Designing a nanobody against a flavin reductase-like protein

The target is a bacterial flavin reductase-like domain-containing protein, and the sequence used here may be just one domain of it.

Target sequence: MVEVDILKLSLNPVDTWMNKWFLLTAGTYDDCNMMTVSWGSMGCIWDKPMVQIMVRPQRHTYKYTEKSDSFTLCGFPEKYREALNTLGTLSGRNGWKLAKTNLTLKPSVRVSAPSYNEAFLILECRKLYYQDLNPGGFLDRTIQKNYPLNDYHRIYFGEIVGAFVQK

The binder is a 121-residue nanobody, starting from: QVQLVESGGALVQPGGSLRLSCAASGFTSNSYDWRWYRQAPGKEREWVAGIDSVEDYTSYEDSVKGRFTISRDDARNTVYLQMNSLKPEDTAVYYCAKVGPEFFPRRKEYWGQGTQVTVSS

The predicted pose of the binder on its target:
Amino acid sequence: MVEVDILKLSLNPVDTWMNKWFLLTAGTYDDCNMMTVSWGSMGCIWDKPMVQIMVRPQRHTYKYTEKSDSFTLCGFPEKYREALNTLGTLSGRNGWKLAKTNLTLKPSVRVSAPSYNEAFLILECRKLYYQDLNPGGFLDRTIQKNYPLNDYHRIYFGEIVGAFVQK
Amino acid sequence: QVQLVESGGALVQPGGSLRLSCAASGFTSNSYDWRWYRQAPGKEREWVAGIDSVEDYTSYEDSVKGRFTISRDDARNTVYLQMNSLKPEDTAVYYCAKVGPEFFPRRKEYWGQGTQVTVSS
């Protein structure tokens, strides 16, 4: 992995989120949890390179995103699609789900949340702010169909403090 | 082939109880959420209750809380809706659905044909 200037990183954020996905990880190397995500964004807010990640309150990972000051977003080559399916559909509350995959933890450089040796892209993020989705703000009322359990996402705003790519 | 089949709809008196069932076949994964919806004549289909497949959480629409209970039997690949203290406003066609993981593009939804519940006043 090689560190890059985030301003020179070349990727299509919409394609990456929607079709390639990220693995969201929070906690520390010795006590972490992760889940596959495809809803989020990246850009610039408060003069900082920024991501927005979304976590429903009932997900096991929520406990980790709440208690941690950092998280990572990792992108993977297509051959790890099955691993991402597994990590997005199993709960960490019932055991160490990473062991059911071919992914291995890697310590991060700038944050406490770990990353993965198999990632082609690592974004190390510092948590700055959060806000719960307010259903009163759904101007398109069809968005409500995503929340039949009233499980509105908490949106975490993370500054990208390190970006790494595989050579 | 994927299929959902609801059963248990009937005519009941106000205050009565019913148990709806929905049997699923042809699914190769248990990663889908279970949901019940209902549609009264001339109205849009509305969500009633659901089970999050990953965290196994249940939730209910406000007007049915405390009266309806959703449950599942994974061995029989079946979801249930126990409906107690039924009211005339519960009269509707009830549909079960399975909804795929949110990270899949255009979350896949599979629907049953529906079962009629009528609560006579």
């Amino acid at each position: 992995m090689v560190e890059v200037d985030i301003l020179k990183l070349s990727l299509n954020p919409v394609d990456t989120w929607m079709n390639k996905w990220f693995l969201l990880t929070a906690g520390t190397y010795d006590d972490c949890n992760m889940m596959t995500v495809s809803w989020g964004s990246m850009g610039c807010i408060w003069d900082k390179p920024m991501v927005q990640i979304m976590v429903r309150p009932q997900r096991h990972t929520y406990k980790y995103t709440e208690k941690s000051d950092s998280f990572t977003l990792c992108g993977f080559p297509e051959k790890y699609r099955e691993a991402l399916n597994t990590l997005g559909t199993l709960s960490g509350r019932n055991g160490w789900k990473l062991a059911k995959t071919n992914l291995t933890l890697k310590p991060s450089v700038r944050v406490s949340a770990p990353s993965y040796n198999e990632a082609f892209l690592i974004l190390e993020c510092r948590k700055l702010y959060y806000q719960d989705l307010n259903p009163g703000g759904f101007l398109d009322r069809t968005i409500q169909k995503n929340y039949p359990l009233n499980d509105y996402h908490r949106i975490y705003f993370g500054e990208i403090v390190g970006a790494f790519v595989q050579k | 082939q994927v299929q959902l089949v609801e059963s248990g709809g009937a005519l009941v008196q106000p205050g009565g109880s019913l148990r709806l069932s929905c049997a699923a076949s042809g699914f190769t994964s248990n990663s889908y959420d279970w949901r019940w919806y209902r549609q009264a004549p001339g109205k849009e289909r509305e969500w009633v209750a659901g089970i999050d497949s990953v965290e196994d959480y249940t939730s209910y629409e406000d007007s049915v809380k405390g009266r309806f209970t959703i449950s599942r039997d994974d061995a029989r690949n079946t979801v249930y809706l126990q409906m107690n203290s039924l009211k005339p406003e519960d009269t509707a066609v009830y549909y079960c659905a399975k909804v795929g993981p949110e990270f899949f593009p255009r979350r896949k939804e599979y629907w049953g044909q529906g079962t009629q519940v009528t609560v006579s006043s």

Numbering runs sequentially along each chain, without an antibody scheme. The target's site is built largely from loops, which present aromatic W21 and W39, basic R56, R59 and R93, polar Q58, S91 and H153, and nonpolar P148 and L149. Helices add H60, N85, G88 and T89, and a strand adds T36 and V37.

Each trial mutates the working design, the best so far, and is compared with it. All structures and binding effects here come from computation, not measurement.

1. Y to M at position 57 gives what is predicted to be a better binder. Both side chains rest against target Q58, while binder F104 loses its contact with target W21. The flexible methionine may sit more comfortably in this part of CDR2, but the contacts do not explain the gain. M57 enters the working design.

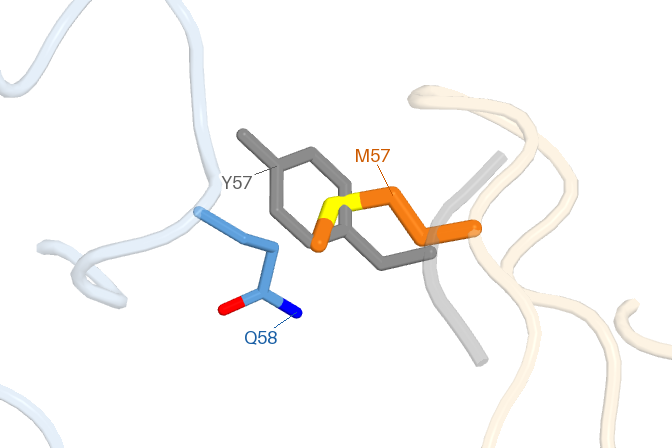
Y to M at position 57 beside target Q58, with the old side chain gray, the new one orange and target residues blue. Here and below, any dashes link polar atoms that lie close in one sampled model; some don't hold up in repeat predictions, and the text doesn't count them.

2. R to K at position 35, E to Y at position 55 and D to S at position 56 render the binder far less potent in the prediction, with no reliable bound pose. R35 lay against target P148, and D56 only grazed target R93. E55 formed salt bridges with target R59 and R93, so losing its charge is the likeliest cause, though the three effects cannot be separated. None is kept.

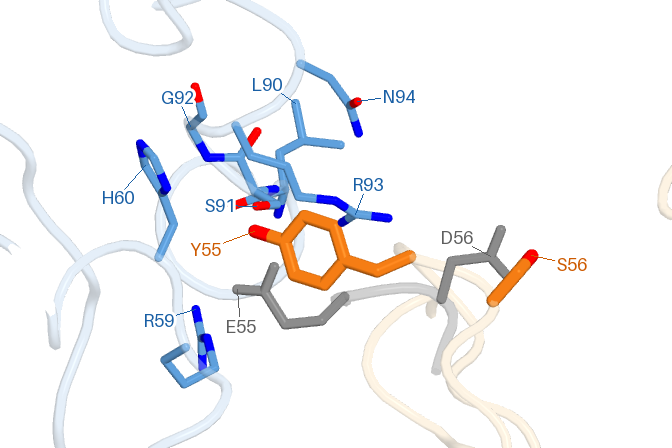
E to Y at position 55 and D to S at position 56, overlaid on the earlier pose near target R59, H60, S91 and R93.

3. What R to L at position 35, M to Y at position 57 and F to A at position 103 produce is much weaker predicted binding. No convincing complex emerges, and the set is dropped. Binder F103 nestled among target W21, T36, N85, G88 and T89, a space alanine could hardly fill. However, the trial also undoes the first gain and replaces the arginine beside target P148, so the loss may have several sources.

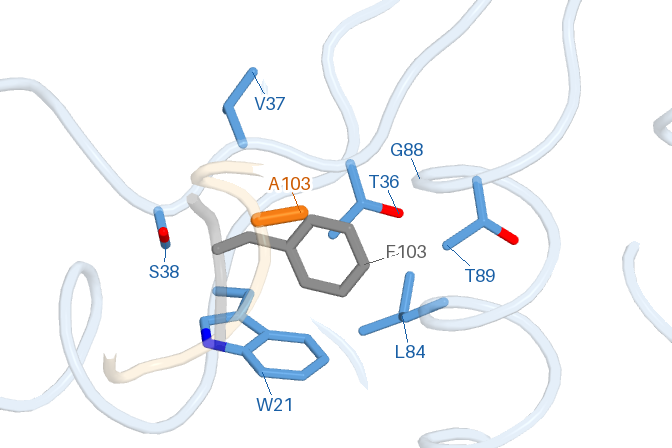
F to A at position 103, with target W21, T36, S38, G88 and T89.

4. Binding after V to G at position 54 is computed to be far weaker, and the nanobody can no longer be placed with confidence. Valine lay against target R59, T89 and S91. Glycine removes that side chain and probably loosens the backbone next to binder E55 as well. V54 stays.

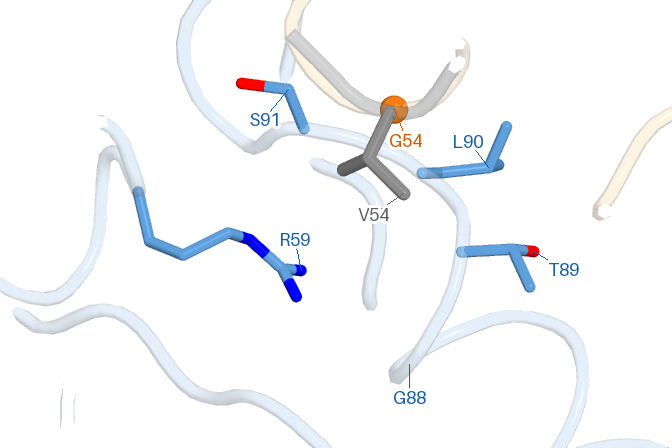
V to G at position 54, with target R59, T89 and S91.

5. With V to I at position 54, predicted affinity is essentially unaltered. Isoleucine meets the same target residues, R59, T89 and S91. Both side chains are nonpolar and beta-branched, and the extra carbon seems to add little. The working design keeps valine.

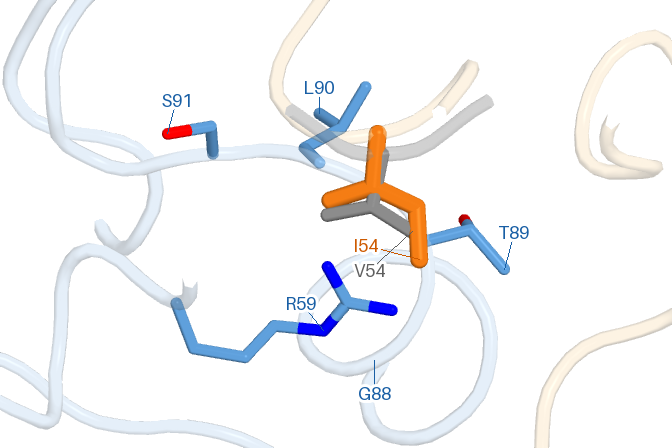
V to I at position 54, with target R59, T89 and S91.

6. S to W at position 59 registers as roughly neutral for modelled affinity. Serine just brushed target L149, whereas tryptophan lies against both Q58 and L149. Meanwhile binder E55 loses a backbone hydrogen bond with target R93, which may offset the added packing. The mutation is not kept.

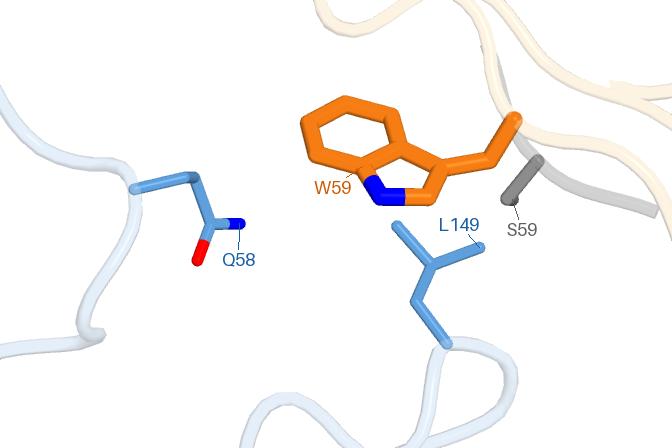
S to W at position 59, with target Q58 and L149.

7. E to A at position 55 gives what is expected to be a far worse binder, with no dependable pose. Besides pairing with target R59 and R93, E55 hydrogen-bonded to target S91 and the backbone of H60. This mutation isolates the position, and suggests that a carboxylate between the two arginines anchors CDR2. E55 stays.

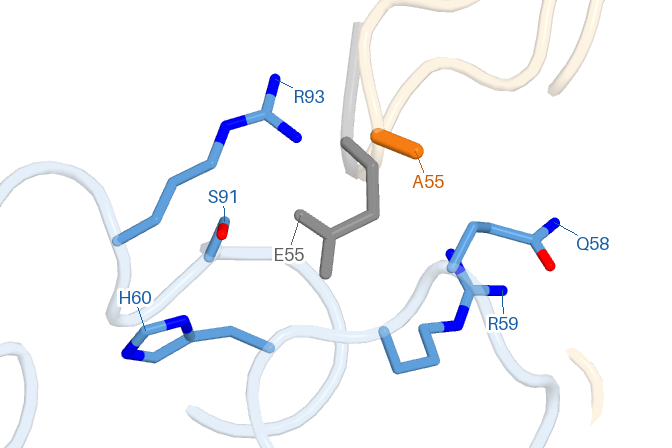
E to A at position 55, with target Q58, R59, H60, S91 and R93.

8. F to N at position 103 is predicted to render the binder much less potent, and again its placement is uncertain. F103 combined backbone hydrogen bonds with target W21 and S38 and broad packing against W21, T36, N85, G88 and T89. Asparagine offers the same backbone groups, so the loss most likely comes from trading a large nonpolar ring for a small amide. F103 stays.

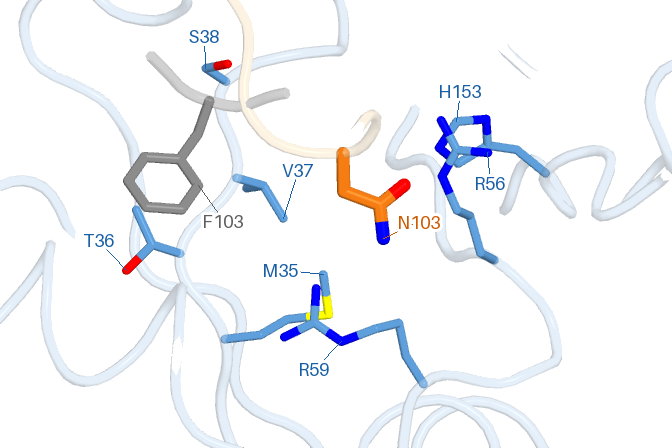
F to N at position 103, overlaid on the earlier pose near target T36, V37, S38, R56 and H153.

9. S to D at position 31 produces weaker computed binding. Either residue sits against target T89, so the contacts offer no explanation. One possibility is the cost of stripping water from a charge that finds no partner. Serine remains at this CDR1 position.

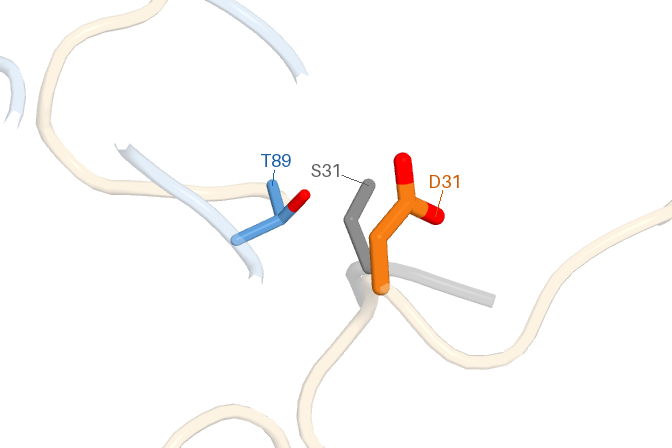
S to D at position 31, with target T89.

10. Binding after F to W at position 104 is predicted to be stronger. Phenylalanine scarcely reached target N85, but tryptophan hydrogen-bonds to it and leans on target W21. The indole, larger and carrying an NH donor, plausibly suits this partly aromatic, partly polar surface. Although binder R35 loses contact with target P148, W104 joins the working design.

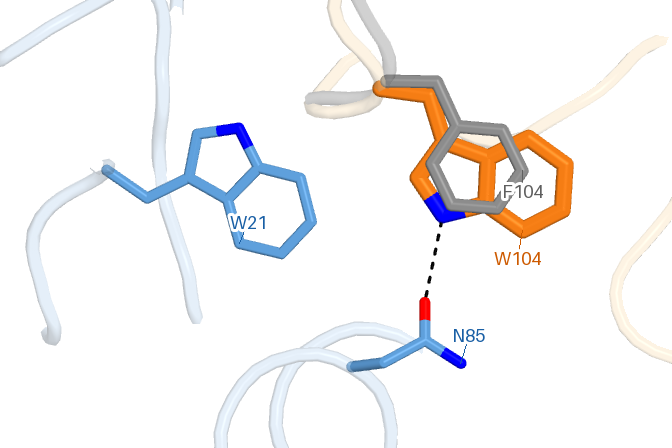
F to W at position 104, with target W21 and N85.

11. V to I at position 54, now alongside binder W104, leaves expected affinity about where it was. Isoleucine adds target L90 to the existing contacts with R59, T89 and S91, without evident benefit. Valine is retained.

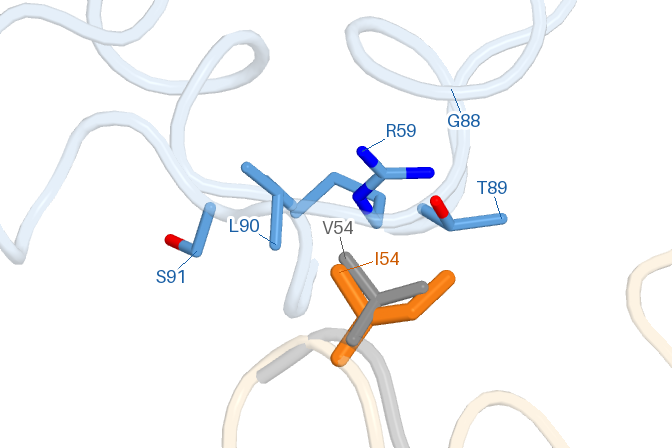
V to I at position 54, with target R59, T89, L90 and S91.

12. S to R at position 31 shows little effect on predicted affinity. Serine simply rested on target T89. Arginine keeps that contact, hydrogen-bonds to T89, reaches target N85 and forms a salt bridge with target E82, while binder M57 loses touch with target Q58. That loss, and the cost of ordering and desolvating a long side chain, may cancel the gains. The nearby E82 might also explain why aspartate fared poorly here. S31 stays.

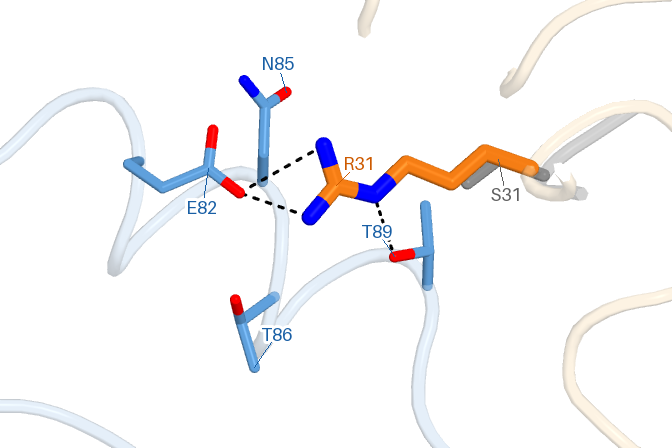
S to R at position 31, with target E82, N85, T86 and T89.

13. D to E at position 52, V to I at position 54 and S to G at position 59 together give a better predicted binder. D52 only skimmed target Q58, whereas the longer E52 lies against target L149. Glycine gives up most of serine's contact with L149, and I54 keeps valine's partners. Binder M57 now reaches L149 too, and binder R35 regains target P148. The surface around L149 may fit better overall. Isoleucine was neutral alone, which points toward the other mutations or the combination, but none can take individual credit. All three are carried forward.

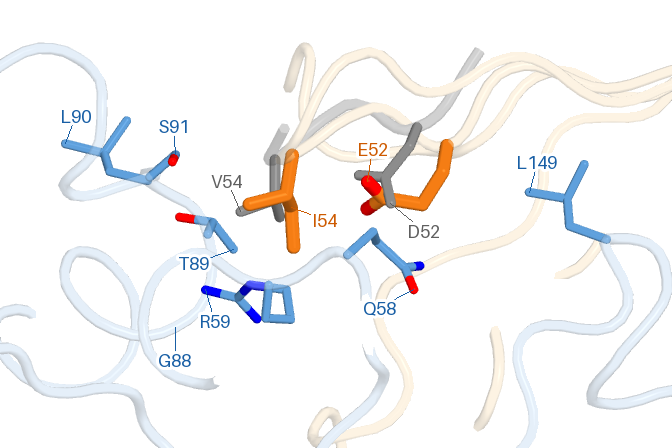
V to I at position 54 and D to E at position 52, with target Q58, R59, T89, S91 and L149.

14. G to W at position 59, W to N at position 104 and P to K at position 105 render the binder far less potent as modelled. W59 covers target Q58 and L149, where glycine made little contact. N104 touches target W21 but lacks the hydrogen bond to N85, and K105 trades proline's contact with W21 for packing and a hydrogen bond with target N19. The salt bridge to target R59 passes from binder E55 to E52, and binder M57 leaves L149. Disturbance of either CDR2 or CDR3 could be responsible, and the set is dropped.

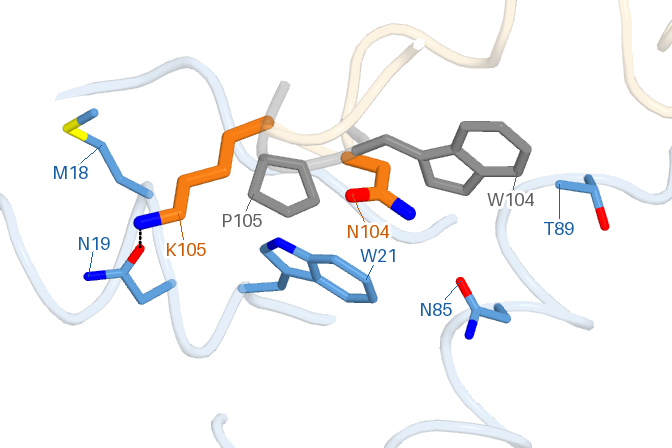
W to N at position 104 and P to K at position 105, with target N19, W21 and N85.

15. What M to Y at position 57, G to F at position 59 and E to D at position 102 produce is far weaker predicted binding. Y57 keeps methionine's contacts with target Q58 and L149, and F59 presses more fully on L149. D102 preserves glutamate's interactions with target W39, R56 and H153. Only the contact between binder R35 and target P148 disappears, which hardly explains so large a drop. Two rings may crowd L149, or the shorter acid may strain CDR3. The working design is unchanged.

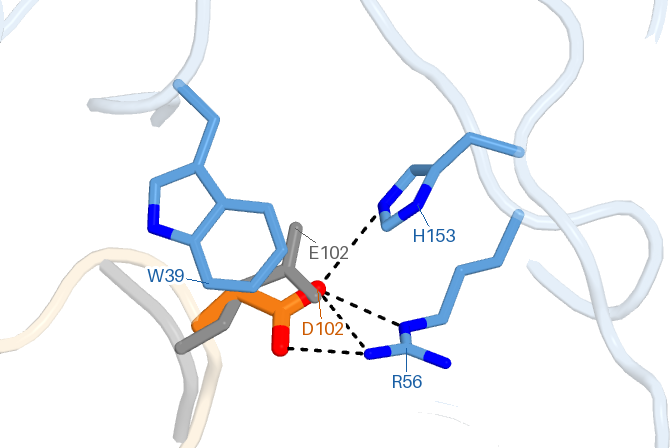
E to D at position 102, with target W39, R56 and H153.

The best design is the one from trial 13, which differs from the start by E52, I54, M57, G59 and W104. It is predicted to bind far better than the starting nanobody, with a confidently modelled interface.

Final sequence: QVQLVESGGALVQPGGSLRLSCAASGFTSNSYDWRWYRQAPGKEREWVAGIESIEDMTGYEDSVKGRFTISRDDARNTVYLQMNSLKPEDTAVYYCAKVGPEFWPRRKEYWGQGTQVTVSS

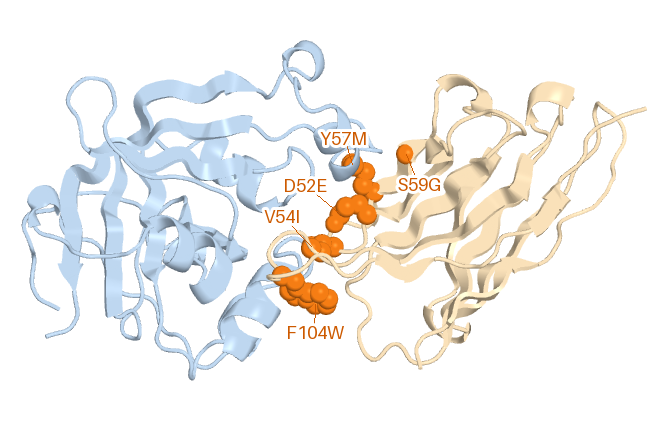
The final complex, with the target pale blue, the binder pale orange and side chains that differ from the start as orange spheres.

For this target, the predictions favor a binder with glutamate at 55 between target R59 and R93, a branched nonpolar residue at 54, and phenylalanine at 103 against target W21, T36 and T89. They also favor tryptophan at 104, within hydrogen-bonding reach of target N85, and methionine over tyrosine at 57. E52 and G59 are supported only as a set with I54. Binder E102 pairs with target R56, and binder R35, W47 and P105 add packing, though none was tested alone.

The predictions argue against stripping the side chain at 54, removing the acid at 55 or the ring at 103, and placing aspartate at 31. Extra contacts are not enough in themselves: arginine at 31 and tryptophan at 59 each touch more of the target without improving predicted binding.